Designing a minibinder against glutamate racemase

The target is glutamate racemase from the Terrabacteria group: MREPQRSRIGVFDSGVGGLTVLRELYRQLPKESILYFGDTARLPYGKRSPQVILQYVREILTWMAAEEVKMVIMACNTSSALALETVQQEFNMPILGVILPGARAAVRQGRRIGVISTPATAASNAYRHAIHEITPDALVWQMACPEFVPLIEQNRLHDPYTLEVAKGYLQPLLDADIDTLVFGCTHYRHLTPVFQQILPSHIRLVDPASHVVKAARQELEVMGLRNSEMSIATRFTVSGCPQQFAELSHQWLGFTPMVEKISLPCLSSICPQPLEIRE

The starting binder is: MDIGWLMRRLDYLMNELALYLNPDPDRPDPFSEDNIDPDIDSSPEAKARFRELVAEAREIARLYDEARRAAQ

This is the structural model for those sequences.
């Protein structure tokens, strides 16, 4: 039996956005070894039904369980919103999503909470529900920001248009007198300098990617699963084209990773239950 | 108890503990009463609940480790 504390942490996303969580793991938990999976062959997740997303997440988790990861972080906000609660009941390893840690951090910072996100995440109400589960009388404003991801991926962070778009999205939140702003998309950390030009300094910024890693550390601590030895290199894996993912990853990582293609187990045509490993 | 039940119980306990804890990941013992967020806890009942949650979380984690090793 291999030492379980040396097993990898699994991280998955639909694409490159989850690399924000990976960077937080490198910063906060540098001794942990990581298996990253991007489900790039099935992009975009935002157009899929909740039932399809749930099936995709089950397939990914079945594969990660077979890879013997000690924990999984669902870096994707859409997957966290639509699938986490269900799949936690179906698998025997810790599974964390980004939304609840982000919501906890927000309610510790204030009571007038703005959330910027993709339209799909906003429509799910996942942040509103998570915040109200913790603090029912918190006030929550959700702003769908469809232009941010394209501007970030086009590297237009310094374009005056990006500042004007951000002002437009943030103004209703400023009018509501928010005291806290949550980044409800993994990409939005890259716009922090833009947001800081617009927002008064008293408004607290919450990036869920940082807080899911803090939650992961606490869970590893209680389980005695922190790795104390040298980490091994991150395995970068995708369902689609490895070369395309490697090239896109450069702006997120500062280097071009070696990427391998993985074929996921197919669960949708055969079994009414996921092909999970049960004792 | 099976491994699945132990993991789901631990998830519940960690979510409850997160409502009390200072989220500083660098503290030597994150589950010490010294790490209870002072803005949340000032009552004996809250401290008693925290101690119960920590004690159970540690026991569930121990049982999970035993069950996992037995299953190989």
């Amino acid at each position: 039996m291999r030492e379980p504390q040396r097993s990898r942490i699994g991280v998955f996303d639909s694409g490159v956005g989850g690399l924000t969580v990976l960077r937080e793991l490198y910063r906060q938990l540098p001794k942990e070894s990581i298996l990253y999976f991007g489900d790039t062959a099935r992009l975009p997740y935002g157009k899929r039904s909740p039932q399809v997303i749930l099936q995709y997440v089950r397939e990914i988790l079945t594969w990660m369980a077979a890879e013997e990861v000690k924990m999984v972080i669902m870096a994707c906000n859409t997957s966290s919103a639509l699938a986490l609660e269900t799949v936690q009941q179906e698998f025997n390893m810790p599974i964390l999503g980004v939304i609840l840690p982000g919501a906890r951090a927000a309610v510790r910072q204030g009571r007038r909470i703005g959330v910027i996100s993709t339209p799909a995440t906003a429509a799910s109400n996942a942040y509103r529900h998570a915040i109200h589960e913790i603090t029912p009388d918190a006030l929550v404003w959700q702003m769908a920001c469809p232009e941010f991801v394209p501007l970030i991926e086009q590297n237009r962070l310094h374009d005056p248009y990006t500042l004007e778009v951000a002002k437009g999205y943030l103004q209703p939140l400023l009018d509501a007198d928010i005291d806290t702003l949550v980044f409800g998309c993994t990409h939005y950390r890259h716009l922090t300098p833009v947001f800081q030009q617009i927002l008064p300094s008293h408004i607290r910024l919450v990036d869920p990617a940082s807080h899911v890693v803090k939650a992961a550390r606490q869970e590893l601590e209680v389980m005695g699963l922190r790795n104390s030895e040298m980490s091994i290199a991150t395995r970068f894996t995708v369902s689609g084209c490895p070369q395309q993912f490697a090239e896109l990853s450069h702006q997120w990582l500062g280097f071009t990773p070696m990427v391998e293609k993985i074929s996921l187990p197919c669960l949708s045509s055969i079994c009414p239950q996921p092909l999970e490993i049960r004792e | 108890m099976d491994i699945g039940w132990l993991m789901r119980r631990l998830d519940y306990l960690m979510n409850e503990l997160a409502l009390y804890l200072n989220p500083d990941p660098d503290r030597p013992d994150p589950f010490s009463e010294d790490n209870i967020d002072p803005d949340i806890d000032s009552s004996p009942e809250a401290k008693a609940r925290f101690r119960e949650l920590v004690a159970e979380a540690r026991e569930i984690a121990r049982l999970y480790d035993e069950a996992r090793r037995a299953a190989q």

Every structure here is a computed model, and every effect on binding is a prediction from such models, not a measurement.

1. The starting binder has no reliable placement on the target, so its loop residues L21 and N22 have no assignable partners. What does L21Y/N22D do? Result: The pair is predicted to improve binding, and the mutant becomes the parent sequence. Y21 hydrogen bonds to target Q218, while D22 forms a salt bridge with target K214, hydrogen bonds to H211 and rests against R108. An acid plausibly suits this basic patch, though neither mutation can be credited alone.

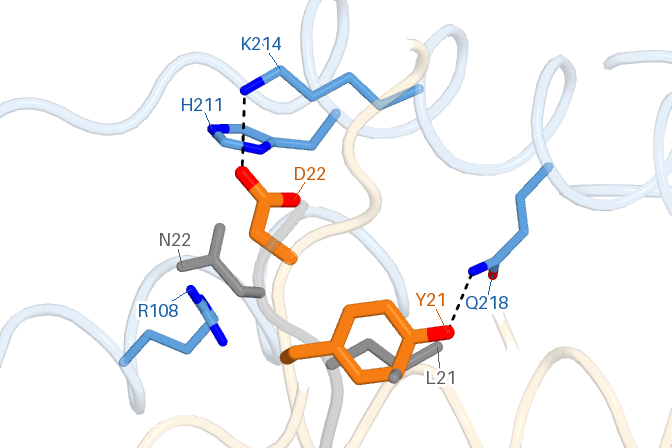
L21Y/N22D with the old binder overlaid on the new pose, showing old side chains in gray, new ones in orange and target R108, H211, K214 and Q218 in blue. Each close-up shows one of several predicted models, with close polar atoms joined by dashes; the text counts only contacts that most of the models share.

2. L10, in the binder's first helix, lies against target V222 and M223. How does this hydrophobic spot take L10F? Result: Binding is predicted to suffer. The mutant cannot be placed with confidence, perhaps because a rigid aromatic ring fits the space less well than leucine.

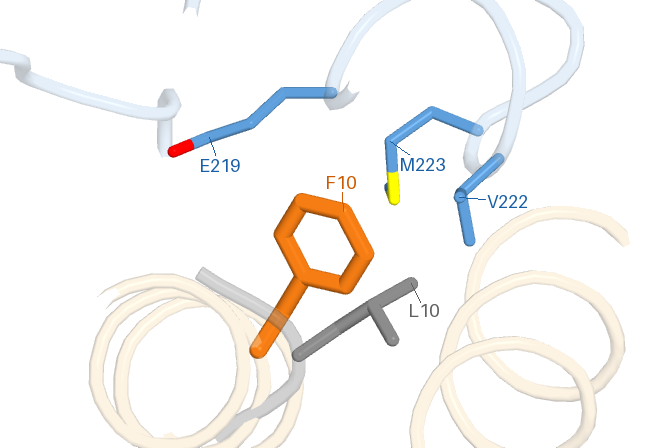
L10F beside target E219, V222 and M223.

3. In the same helix, G4 grazes target N92 and A18 sits against target R104. What follows from G4N/A18T? Result: These mutations are predicted to impair binding, and no dependable complex emerges. Both add bulk, and threonine's branched side chain favors helices less than alanine's, so crowding or a less stable helix may be responsible.

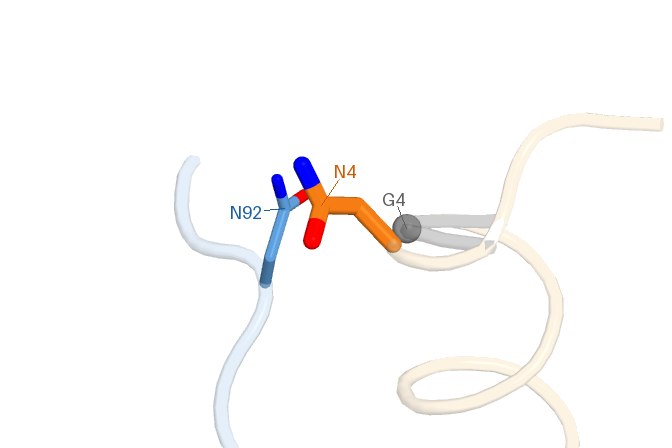
G4N overlaid on the earlier pose, near target N92.

4. The binder's loop residue P30 touches target Q218. What happens with P30I? Result: The model predicts impaired binding and finds no settled position for the binder. A branched hydrophobic residue may suit this loop poorly, but there are no new contacts to explain the result.

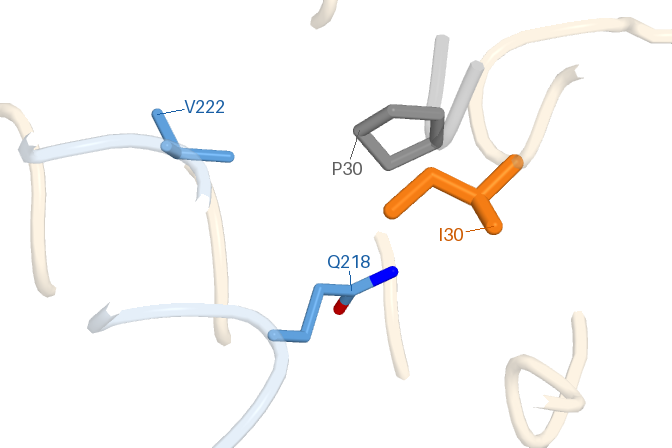
P30I overlaid on the earlier pose, with target Q218 and V222.

5. Binder I40, in the loop, leans on target R108, and Y64, in the second helix, meets target M223. How does I40E/Y64L fare? Result: It is predicted to impair binding. The binder's placement becomes uncertain, even though glutamate could in principle pair with arginine. Lost packing at either position may outweigh that attraction.

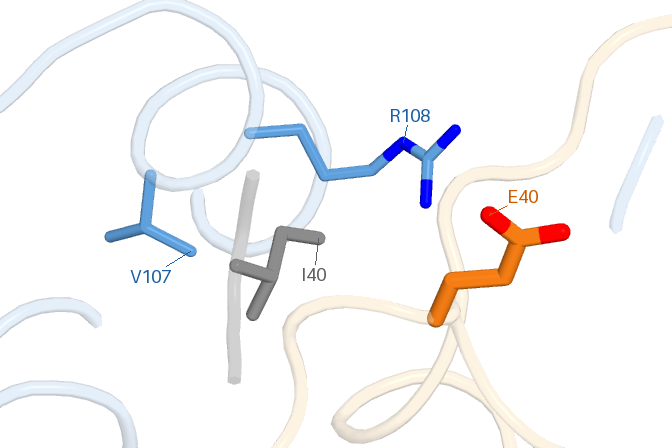
I40E overlaid on the earlier pose, with target V107 and R108.

6. D11, in the binder's first helix, touches target P94, hydrogen bonds to the I95 backbone and lies near E219. What does D11N change? Result: It is predicted to improve binding greatly, and it joins the parent sequence. N11 stays against target P94 and hydrogen bonds to Q88 and E219. The likely reason is that an amide of nearly the same size removes the repulsion between acids and supplies a hydrogen bond donor.

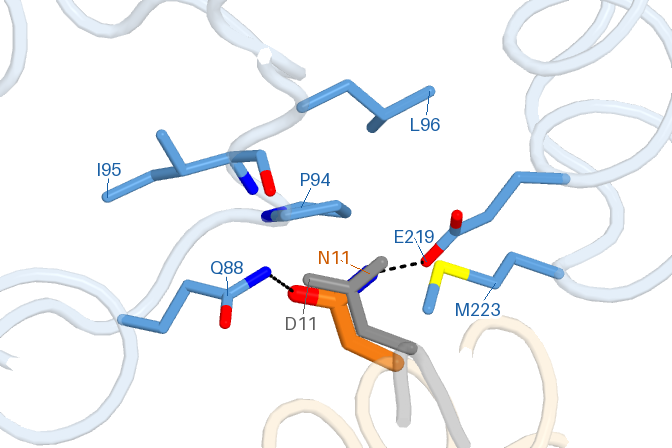
D11N among target Q88, P94, I95 and E219.

7. Binder G4 lies at the edge of target N92, and D37, in the binder's loop, forms a salt bridge with target R108. What should we expect of G4H/D37R? Result: Predicted binding is severely impaired. H4 gains a hydrogen bond to target N92, but R37 merely lies against R108, and binder N11 loses its bond to target Q88. Replacing an attractive charge pair with like charges probably costs more than the histidine offers.

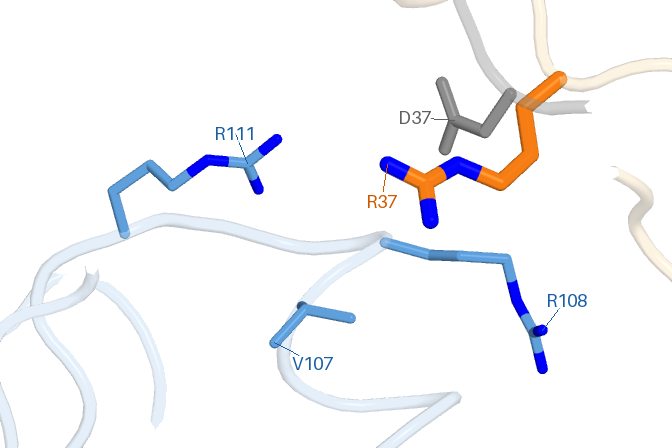
D37R near target V107, R108 and R111.

8. From the binder's first helix, M14 reaches target Q218, E219 and V222. What is the effect of M14F? Result: The mutation is predicted to impair binding. F14 contacts target E219, V222 and M223, and the second helix gains contacts, but binder R8 and N11 lose their hydrogen bonds to target N92 and Q88, respectively. The ring may unseat the first helix where flexible methionine adapts.

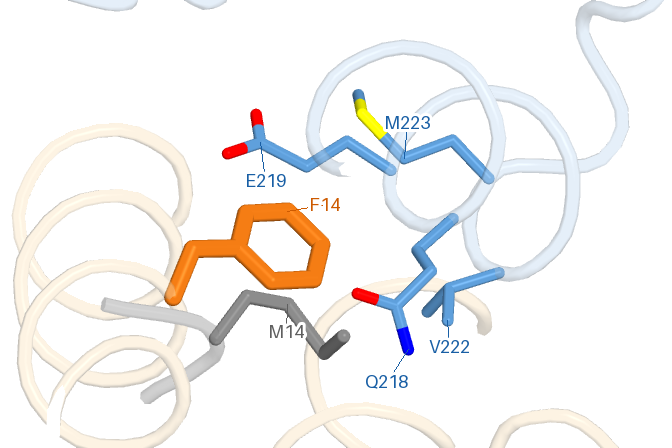
M14F with target Q218, E219, V222 and M223.

9. Binder L19, late in the first helix, nestles against target E133 and I134, while binder D37 pairs with target R108. Where does L19A/D37G lead? Result: It is predicted to impair binding badly, leaving no trustworthy arrangement of the chains. Shortening both side chains presumably removes hydrophobic packing and a salt bridge together, and glycine may also loosen the loop.

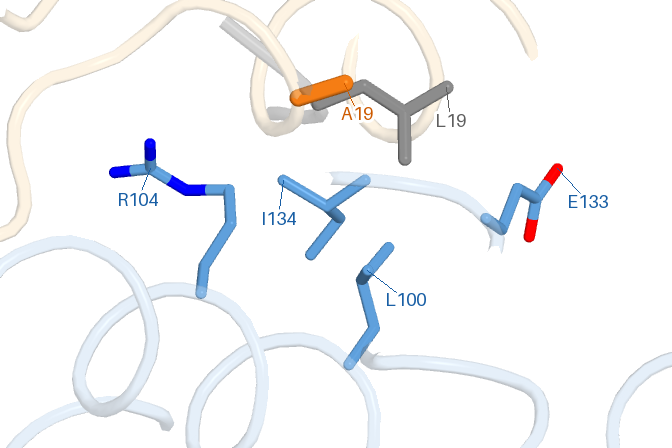
L19A overlaid on the earlier pose, with target L100, R104, E133 and I134.

10. Binder L10 covers target V222 and M223, and one turn along, M14 covers target Q218, E219 and V222. What comes of L10R/M14V? Result: A large impairment of binding is predicted, with no well-defined complex. Arginine would bring charge onto a nonpolar patch, and valine lacks methionine's reach, so either could be the cause.

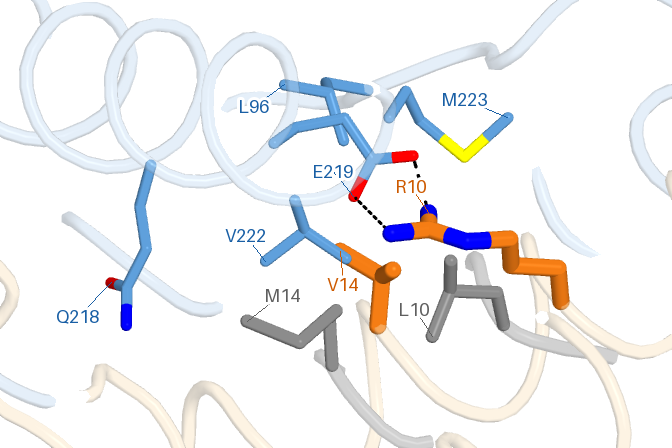
L10R/M14V with target L96, Q218, E219, V222 and M223.

11. Binder N11 hydrogen bonds to target Q88 and E219 and touches P94. Binder Y21 rests on and hydrogen bonds to target Q218, and also makes a backbone hydrogen bond to R104. What about N11S/Y21P? Result: Together they are predicted to impair binding sharply. The binder has no convincing seat, possibly because serine is too short to span asparagine's partners while proline removes the tyrosine ring and constrains the loop.

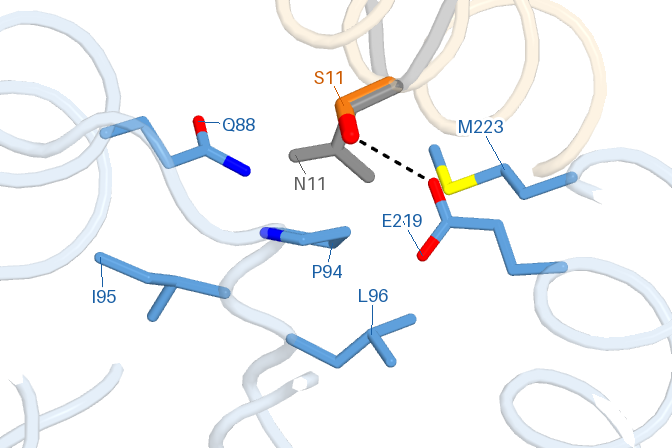
N11S among target Q88, P94, I95 and E219.

12. E16, in the binder's first helix, sits near target E133, and binder P30 touches target Q218. How does E16R/P30N compare with the parent sequence? Result: Predicted binding improves by a wide margin, and both mutations are carried forward. R16 forms a salt bridge with target E133 and lies along L100, whereas N30 has no consistent partner. Binder A18 and L19 also gain packing against target P101 and A130, respectively. Turning repulsion into attraction is the likeliest explanation, though an effect of N30 on the loop cannot be excluded.

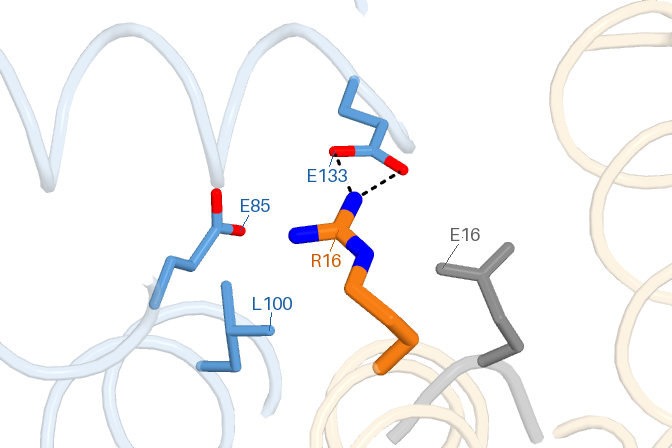
E16R with target E85, L100 and E133.

13. Binder L10 now contacts only target M223. What does L10Y do in this setting? Result: It is predicted to impair binding strongly. Y10 meets target V222 instead, and binder M14 and F31 both lose their hold on that valine. As with phenylalanine, an aromatic ring seems too bulky to share this patch.

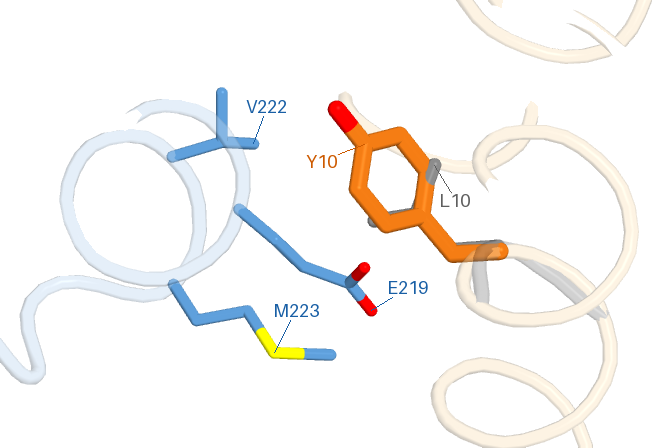
L10Y beside target E219, V222 and M223.

14. R8, in the binder's first helix, touches target Q89 and hydrogen bonds to N92, while binder I40 fits against target R104, V107 and R108. How does R8E/I40N turn out? Result: The prediction is impaired binding. E8 only skims target Q88, Q89, F91 and N92, N40 makes no lasting contact, and binder D22 loses its salt bridge to target R104. New hydrogen bonds elsewhere apparently cannot replace arginine's reach and isoleucine's packing.

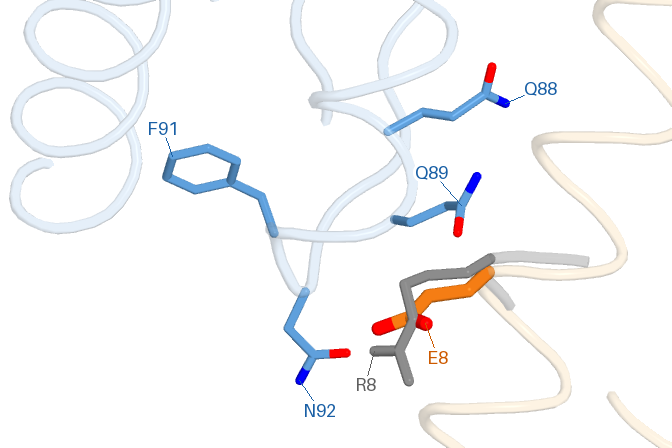
R8E near target Q88, Q89, F91 and N92.

15. Binder D37 now forms salt bridges with target R104 and R108. What if we make D37W? Result: Tryptophan is predicted to impair binding. W37 finds no stable partner, although binder D22 picks up a salt bridge to target R108. This single mutation supports the idea that losing the acid also hurts the mutants containing D37R and D37G.

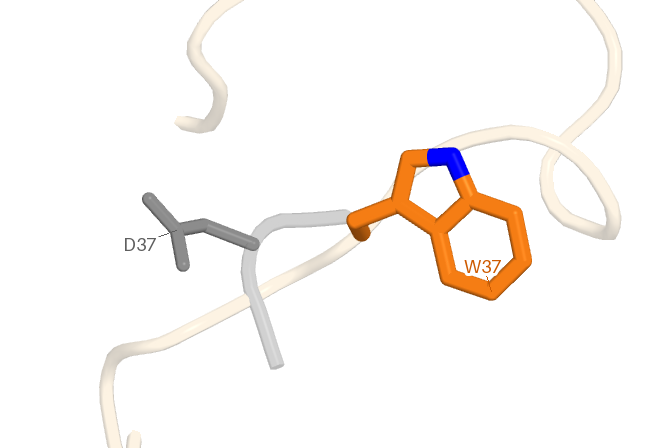
D37W with the old binder overlaid on the new pose and no target residue close enough to draw.

16. Binder N11 hydrogen bonds to target Q88, E219 and the I95 backbone beside P94, and binder M14 lies across target Q218, E219 and V222. What does N11D/M14E bring? Result: Modelled binding is impaired. D11 keeps the bonds to target Q88 and I95 but puts a negative charge beside E219, which is also all that E14 touches. Repulsion and reduced hydrophobic packing probably both contribute.

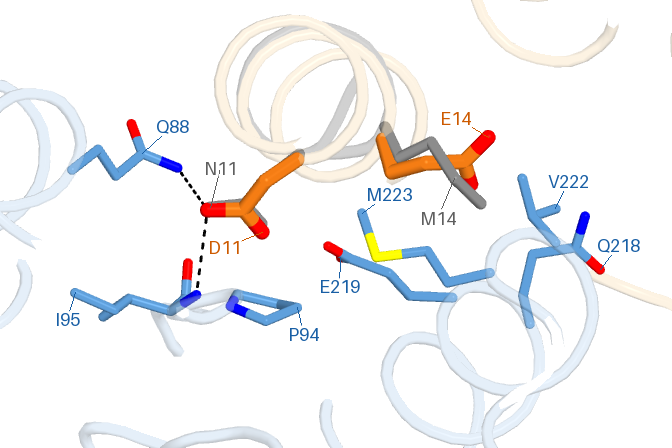
N11D/M14E with target Q88, I95, Q218, E219 and V222.

17. Binder N11 has those same partners, and F31, in the binder's loop, rests on target V222. How does the complex respond to N11R/F31M? Result: The pair is predicted to impair binding heavily. R11 forms a salt bridge with target E219 and touches Q88 and L96, while M31 meets target Q218 and V222. However, the binder shifts, and its M7 and R8 lose contact with target N92. Arginine may be too long for this site despite its complementary charge, though its effect is not isolated.

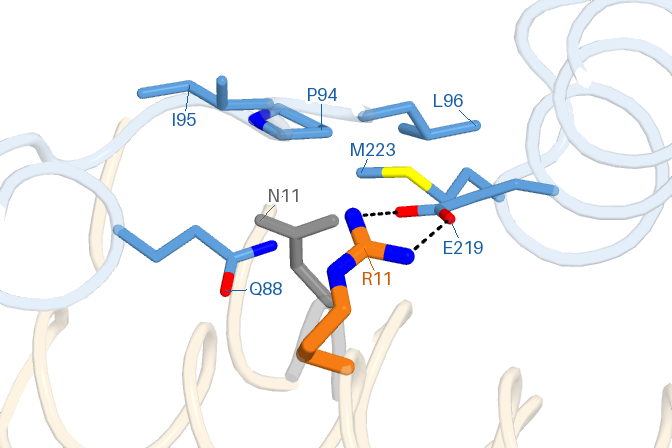
N11R among target Q88, P94, L96 and E219.

The best design overall is mutant 12, which carries D11N/E16R/L21Y/N22D/P30N, has a confidently modelled interface and is predicted to bind far better than the start: MDIGWLMRRLNYLMNRLALYYDPDPDRPDNFSEDNIDPDIDSSPEAKARFRELVAEAREIARLYDEARRAAQ

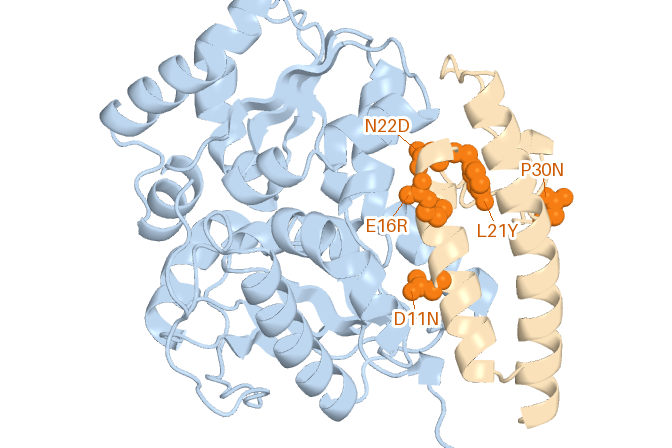
The whole final complex, with the target in pale blue, the binder in pale orange and side chains that differ from the start as orange spheres.

What, then, does this target want? Along the binder's first helix, the predictions favor a compact, neutral amide at position 11, able to hydrogen bond to target Q88, E219 and the I95 backbone. This is the only gain traced to a single mutation. Around it they favor nonaromatic hydrophobic residues, L10 and M14, against target M223 and V222. The favored design also sets binder M7 against target P94 and M223, binder L19 against target L100 and I134, and arginines at positions 8 and 16 toward target N92 and E133, respectively.

In the binder's loop, the predictions favor acids at positions 22 and 37, facing target R104, R108 and K214, with tyrosine at 21 against target Q218 and hydrophobic isoleucine at 40 against target V107. Apart from position 37, these loop preferences rest on paired mutations and are less certain.

The predictions argue against acids beside target E219 or E133, aromatic rings at binder positions 10 and 14, isoleucine at 30 and removal of the acid at 37. They also suggest that a new salt bridge or hydrogen bond is a poor trade when it comes with the loss of established contacts.